# Designing a minibinder against a GyrI-like domain

The target is a GyrI-like domain-containing protein from an unclassified Acutalibacter.

Target sequence: MLTENAVIERVHLDTPIYMTGLSLVSSGLPPAFESLGLLWDRFHNNGSIPYTVDPPVEIGVSINNKDYLVGCQTFIQGQGSGLTSFTIPVGDYIKGSFSAGSFGELVDERLQTIWEDISRWAGEHGIVLSDSFSVEVYPQNTVDLERPEMYCLCPIKGTDL

Starting binder sequence: MKSKKSQKLSEARRKRFEKAGKRFRAVKARLKANGGTFESLSDEDYVSLIGYLPRKFILFFDQ

The predicted pose of the binder on its target:
């Protein structure tokens, strides 16, 4: 069985989520899976990002057919040179929350199935998802917890106008 | 500013994406040999292929 007991629910964001970090396209790295690992490495070796929330939250954004972004949540839009900012807008999303026995298991096994689970749940509930972007949210201390947790957001059609 | 937490996160993600890249190339080669497309992948094959990326996003890597 590849699917764990994920919690999938419709949620409304009342405030935008700001993130600042690095863009795969701007990095010059080829559009390949290995480049995503390098991009996260570059982000972790980057200097301080202004206005980072406390405790820290890491964010990954898949922008369909355009880019992949890695970074952290900020409490305002980022303004750093050589950095990319993205705003996750106010609106309705399908949220998939899950946990695992390690960060490796979280991203290697549980995250692997959540996108299909979200898609299936939305279809069963008559909800049309937007296909503009998808969000991965990594709360603080995920790597150090005995059972790390994270969640994903998929916008409902109309949120990203 | 590098930390032990950042190093652990980077290592876990790097390992995952290296595995995903190998799987992606293997599935791509199989599809080419059999005349299939990424759009025709079964849910099982898709899940085994890419790790934690959305299905529609992987087409970005097929370019």
């Amino acid at each position: 069985m590849l699917t764990e007991n994920a919690v999938i629910e419709r949620v409304h964001l009342d405030t935008p989520i700001y993130m600042t970090g690095l863009s795969l396209v701007s990095s010059g790295l080829p559009p390949a899976f290995e480049s995503l690992g390098l991009l996260w490495d570059r982000f972790h070796n980057n200097g301080s990002i202004p206005y980072t929330v406390d405790p820290p939250v890491e964010i990954g954004v898949s922008i369909n057919n355009k880019d992949y972004l890695v970074g952290c949540q900020t409490f305002i839009q980022g303004q750093g040179s050589g950095l990319t900012s993205f705003t996750i807008p106010v609106g309705d999303y399908i949220k998939g929350s899950f946990s695992a026995g390690s960060f490796g298991e979280l991203v290697d096994e549980r995250l692997q199935t959540i996108w299909e689970d979200i898609s299936r749940w939305a279809g069963e509930h008559g909800i049309v998802l937007s296909d503009s972007f998808s969000v991965e949210v990594y709360p603080q201390n995920t790597v150090d917890l005995e059972r790390p947790e994270m969640y994903c957001l998929c916008p409902i059609k109309g949120t990203d106008l | 500013m590098k930390s032990k937490k950042s190093q652990k996160l980077s290592e876990a993600r790097r390992k995952r994406f290296e595995k995903a890249g190998k799987r992606f190339r293997a599935v791509k080669a199989r599809l080419k040999a059999n005349g299939g497309t990424f759009e025709s992948l079964s849910d099982e094959d898709y899940v085994s292929l890419i790790g934690y990326l959305p299905r529609k996003f992987i087409l970005f890597f097929d370019q």

Every structure and every statement about binding here comes from computation, not from experiment.

## Helix 1 and the region around target W115

The first candidate introduces R13->K + R23->E into the binder, and the result is a large decline in predicted binding. In helix 1, R13 lies against target W40 and Y138 and forms a salt bridge with target E58. Lysine keeps those aromatic neighbours but pairs with target E136 instead, while position 23 loses a faint contact with target Q112. The salt bridge from binder K19 to target D108 also disappears, possibly because the new glutamate competes for K19. Either edit could be responsible, and the starting design remains the current lead.

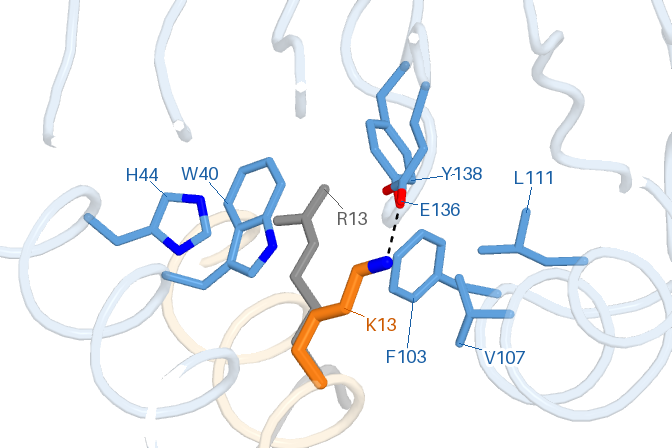
R13->K near target W40, E136 and Y138, with the old side chain in gray, the new one in orange and target residues in blue. Dashes in these pictures mark polar contacts in a single prediction; the text counts only contacts that most of the models share.

For I50->W + L53->T, the predicted change in binding is an increase. At the end of helix 2, I50 only grazes target F33, whereas the larger tryptophan rests against it and makes a backbone hydrogen bond to target Q112. In the following loop, position 53 leaves target F33, L36 and Y68 for target W115 and a backbone hydrogen bond to target S134. The segment appears to reseat itself, so neither edit can be credited alone. Both are carried forward in what becomes the current lead.

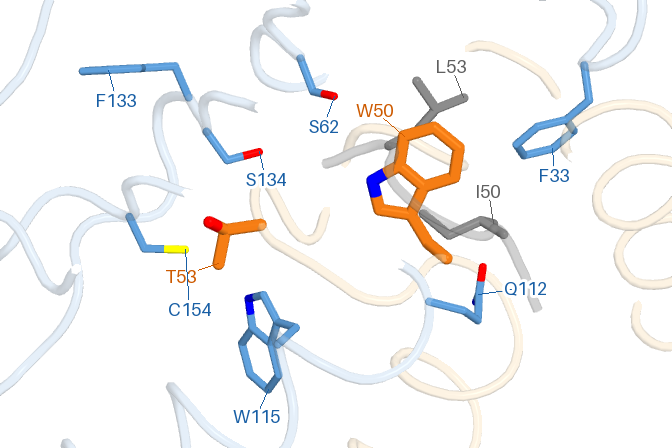
I50->W + L53->T near target F33, Q112, W115 and S134, with the old binder laid onto the new pose.

## Around target F33 and F103

With R23->K + I58->L, the modelled complex seems just as tightly bound. Leucine in helix 3 meets target F33 more fully than isoleucine does, and position 23 stays positive while making no steady contact. Both conservative edits appear tolerated, but neither is kept.

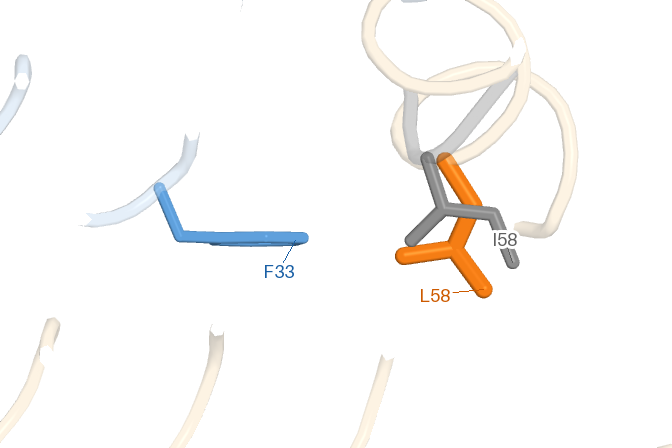
I58->L beside target F33.

Predicted binding with K5->E + F17->L worsens sharply, and the pose shifts. K5 in helix 1 hydrogen-bonds to the backbone of target Q140; glutamate loses that bond and brings a negative charge close to target D144. L17 still reaches target L36 and adds target F33, but lacks the broad face of phenylalanine. Charge repulsion and a poorer fit are both plausible causes.

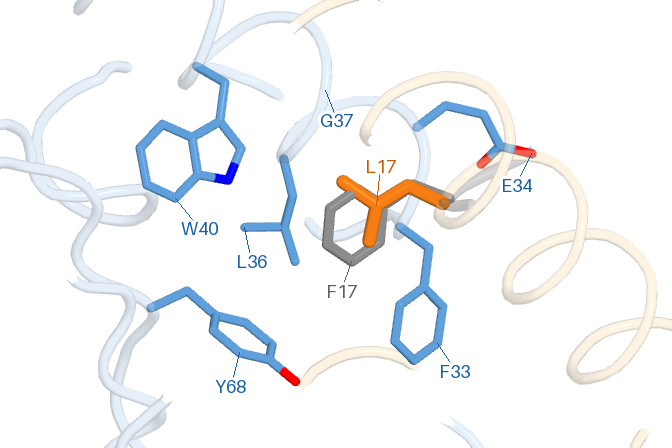
F17->L among target F33, L36, G37 and W40.

Following A20->V + G51->R, binding to the target is predicted to be reduced. Valine keeps alanine's contact with target F33. G51, in the loop after helix 2, skims target Q112, W115 and E116, while arginine finds no steady partner. Binder R16 also loses its bonds to target E136 and Y138, gaining one to the backbone of target V107. The loop may need the flexibility of glycine, though the pair does not establish this.

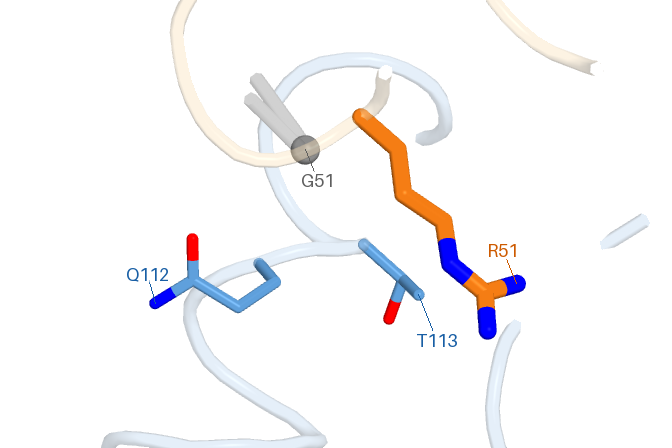
G51->R near target Q112 and T113, with the old binder laid onto the new pose.

The takeaway for A12->I + P54->S is that computed binding holds steady. Isoleucine in helix 1 touches target F103, as alanine does. Serine gives up the loop proline's contacts with target S62, N64 and F133, suggesting that these are dispensable or compensated for. The current lead is unchanged.

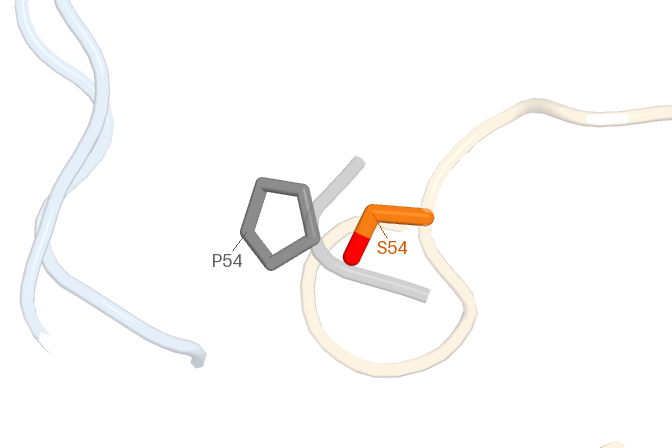
P54->S, with the old binder laid onto the new pose and no target residue close enough to be drawn.

Introducing F17->L + F57->M brings a steep decline in predicted binding, and the binder can no longer be placed reliably. In the current lead, F17 contacts target L36, and F57 in helix 3 lies against target S62 and Y68. Both replacements are hydrophobic but not aromatic, so shape may matter as much as oiliness. This second large loss involving F17->L casts suspicion on that edit without isolating it.

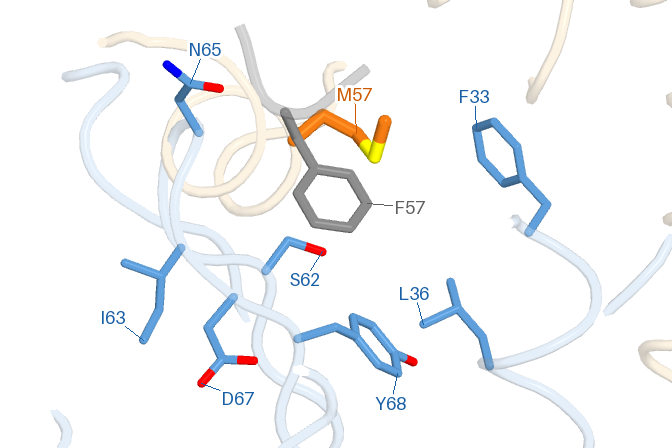
F57->M near target S62 and Y68, with the variant laid onto the earlier design's pose.

## The central loop and the N terminus

For Y52->K + K56->Q, the predicted change is a large decrease in binding, again without a trustworthy pose. Y52 in the loop sits against target L111 and W115 and hydrogen-bonds to target E136, whereas K56 in helix 3 only brushes target N64 and N65. The tyrosine is the likelier loss, since lysine cannot offer a flat ring to these nonpolar neighbours.

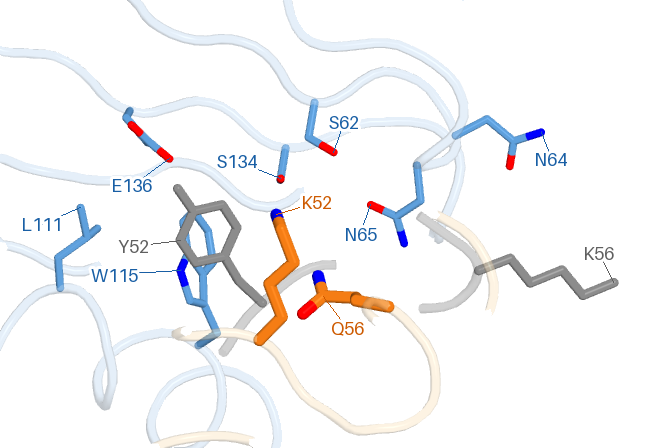
Y52->K + K56->Q near target N64, N65, L111, W115 and E136.

With K2->A + A20->I, the modelled complex seems more tightly bound. Near the N terminus, position 2 gives up a salt bridge with target D41, settles against target H44 and makes a backbone hydrogen bond to target N45. In helix 1, isoleucine keeps the contact with target F33 and offers that ring more nonpolar surface than alanine does. Either edit could supply the gain, and this candidate becomes the current lead with both.

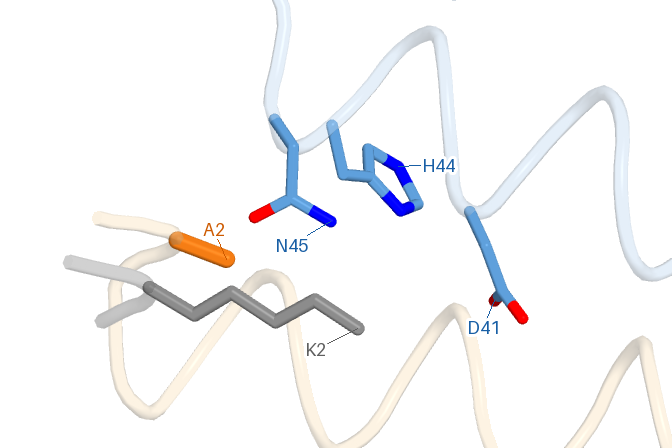
K2->A beside target D41, H44 and N45.

## Helix 3 and its neighbours

Predicted binding with V47->I + L59->D worsens. Neither position, in helices 2 and 3 respectively, contacts the target steadily before or after. However, binder Y52 leaves target W115, and binder K56 loses its backbone hydrogen bond with target N65. The effect may be indirect: aspartate is a poor helix former and could unsettle helix 3.

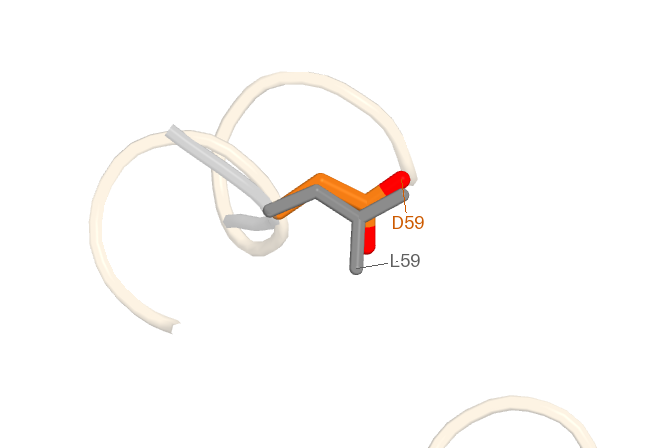
L59->D, with no target residue close enough to be drawn.

Following L59->D + F60->L, predicted binding is reduced. D59 now touches target N65. F60 in helix 3 spans target L24, V25, N65 and K66, but the smaller leucine reaches only target K66 and D67. Withdrawing from the hydrophobic L24 and V25 could be costly, although the accompanying aspartate may account for the decline.

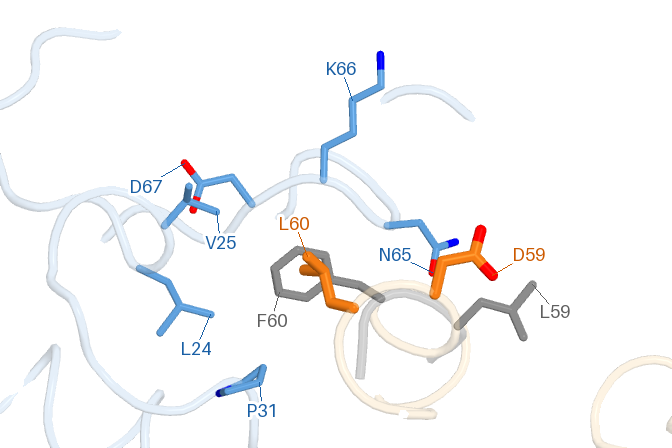
L59->D + F60->L near target L24, V25, N65, K66 and D67.

The takeaway for Y52->P + L59->D is that computed binding deteriorates greatly. Y52 in the current lead covers target W115, E116 and S119; proline retains only W115, and D59 has no steady partner. The drop exceeds the earlier ones involving L59->D, which suggests an added cost from losing the ring or constraining the loop.

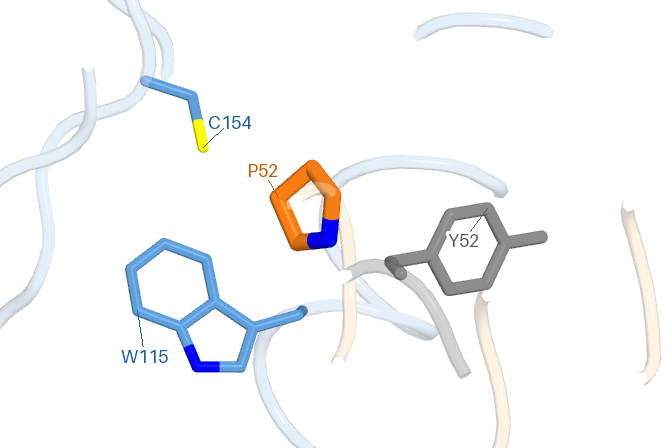
Y52->P near target W115 and C154, with the old binder laid onto the new pose.

## The site around target W40 and Y138

Introducing R13->H + L59->D gives a large decline in predicted binding. Histidine stays against target W40 and Y138 and hydrogen-bonds to the latter, but trades target F103 for V107 and loses the salt bridge with target E58. D59 again makes no steady contact. This candidate alone cannot apportion the loss between the edits.

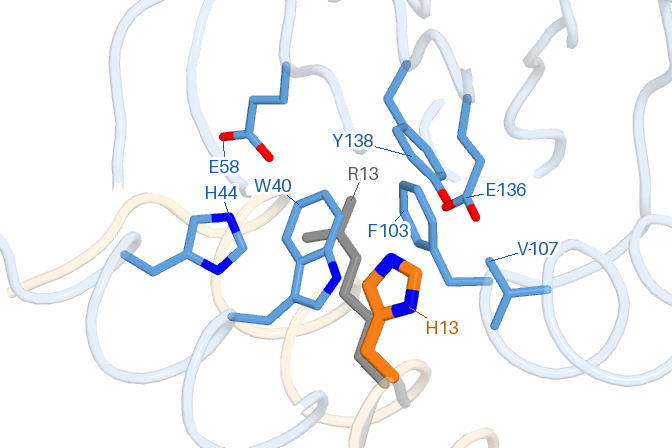
R13->H among target W40, E58, F103, V107 and Y138.

For R13->H + I58->V, essentially no change in binding is predicted. H13 again contacts target W40, V107 and Y138 without the E58 salt bridge, and the shorter valine withdraws from target F33. Histidine is therefore tolerable here, which points to L59->D, or its combination with histidine, as the cause of the previous loss.

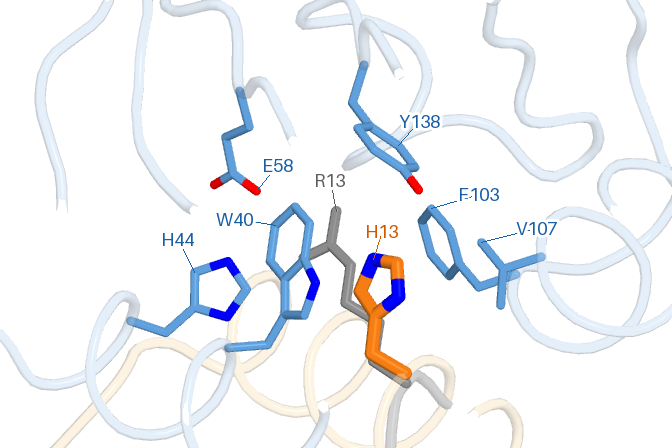
R13->H near target W40, V107 and Y138.

With R13->H + E39->K, the modelled complex seems just as tightly bound. Loop position 39 has no steady target contact with either charge, and H13 remains against target W40 and Y138. Contact with these rings may matter more than the salt bridge to target E58. The current lead retains its arginine.

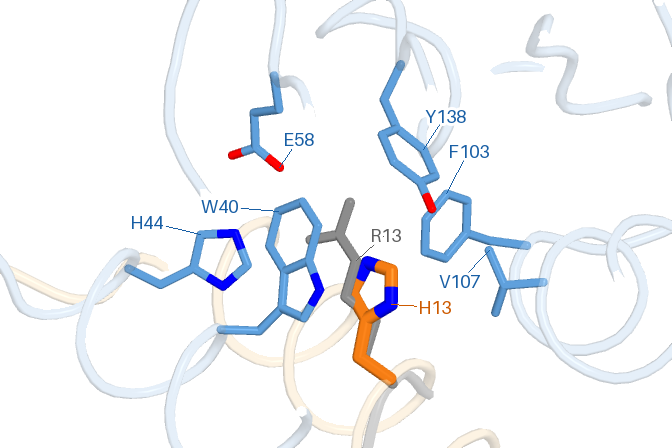
R13->H near target W40, E58 and Y138.

## The N terminus, helix 1 and the loop into helix 3

Predicted binding with M1->K + S6->N worsens. Position 1 loses a marginal contact with target N45. In helix 1, asparagine still touches target H44, but the backbone hydrogen bond seen with serine is gone. A small side chain may allow a closer approach, though the edits are not separated.

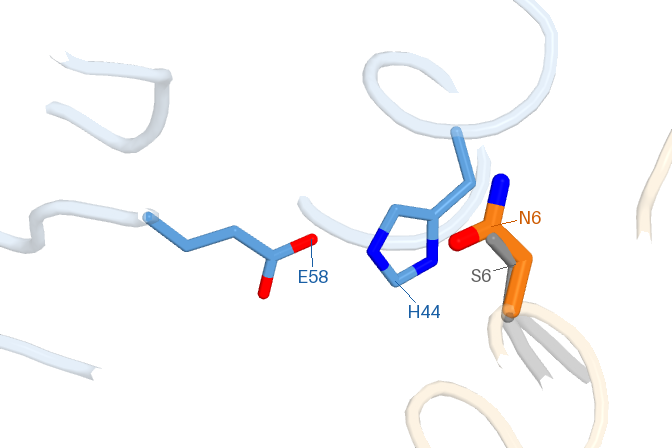
S6->N near target H44 and E58.

Following R13->L + K56->D, binding is predicted to be reduced. Leucine contacts target W40 and V107 but loses target E58, F103 and Y138; histidine, by contrast, keeps Y138. At position 56, aspartate forfeits the salt bridge with target D131 and the backbone hydrogen bond with target N65. An acid is a poor partner for D131, so either edit could contribute.

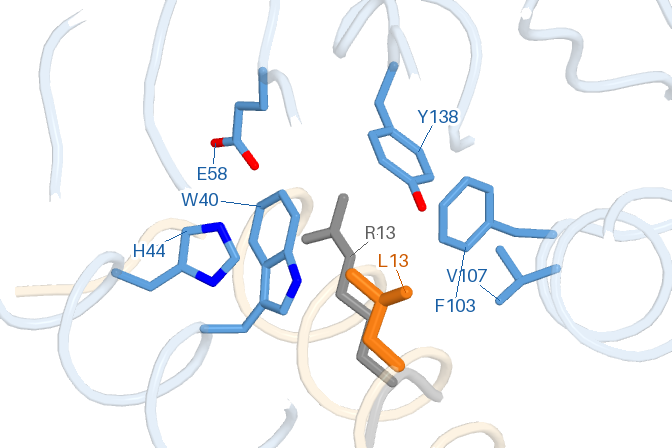
R13->L among target W40, E58, V107 and Y138.

The takeaway for E18->H + P54->Q is that computed binding deteriorates. Position 18 in helix 1 only grazes target E34 either way, and glutamine keeps proline's contact with target W115. Nearby, however, binder Y52 leaves W115 and binder K56 loses its bonds to target N65 and D131. Glutamine may disturb the loop, but serine is tolerated here in an earlier candidate, so proline itself does not appear essential.

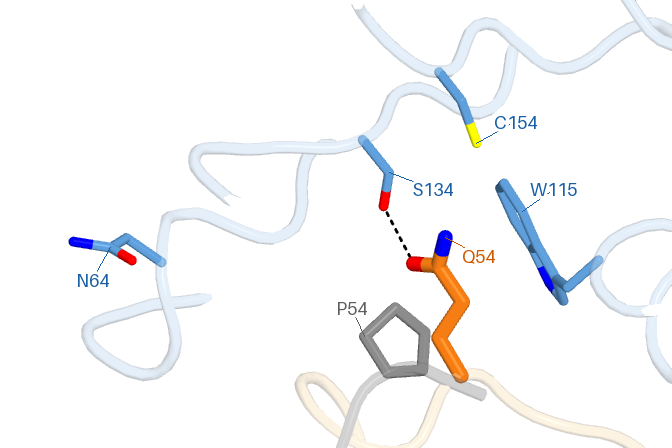
P54->Q near target N64, W115 and S134.

## What the target asks of a binder

The best design overall carries K2->A + A20->I + I50->W + L53->T. It is predicted to bind far better than the starting design, with a confidently modelled interface, although W50 and T53 make no steady target contacts in this final model.

Final binder sequence: MASKKSQKLSEARRKRFEKIGKRFRAVKARLKANGGTFESLSDEDYVSLWGYTPRKFILFFDQ

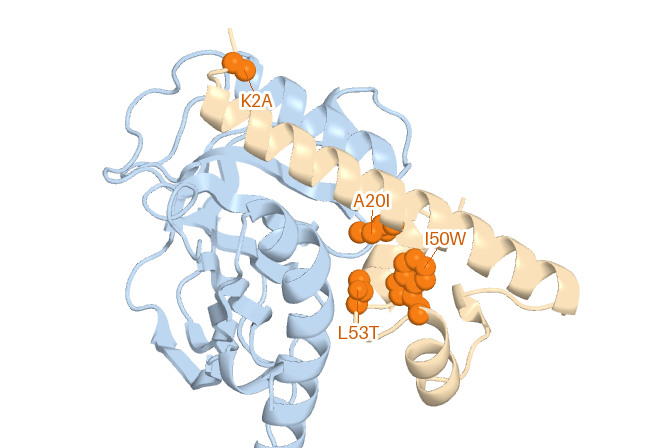
The whole final complex, with the target in pale blue, the binder in pale orange and side chains that differ from the start as orange spheres.

The predictions favor broad hydrophobic cover of target F33 and L36, supplied by binder F17, I20, F24, F57, I58 and F61, with binder F60 extending to target L24 and V25. They also favor tyrosine at binder position 52 against target W115. Every candidate that removes a ring from position 17, 52, 57 or 60 fares worse, though always alongside another edit.

Along helix 1, the models favor small residues at positions 2 and 6 beside target H44, and arginine or histidine at 13 against target W40 and Y138. Basic side chains suit the surrounding acids: binder K8 pairs with target D144, R14 with D41, R16 with E136, K19 with D108, R25 with E34 and K56 with D131.

Binder positions 12, 39 and 58 appear tolerant of the edits tried. The predictions argue against acids at binder positions 5, 23 and 56, and arginine in place of G51. They most repeatedly disfavor aspartate at 59, which suggests that a residue with little target contact can still matter by supporting those that carry the interface.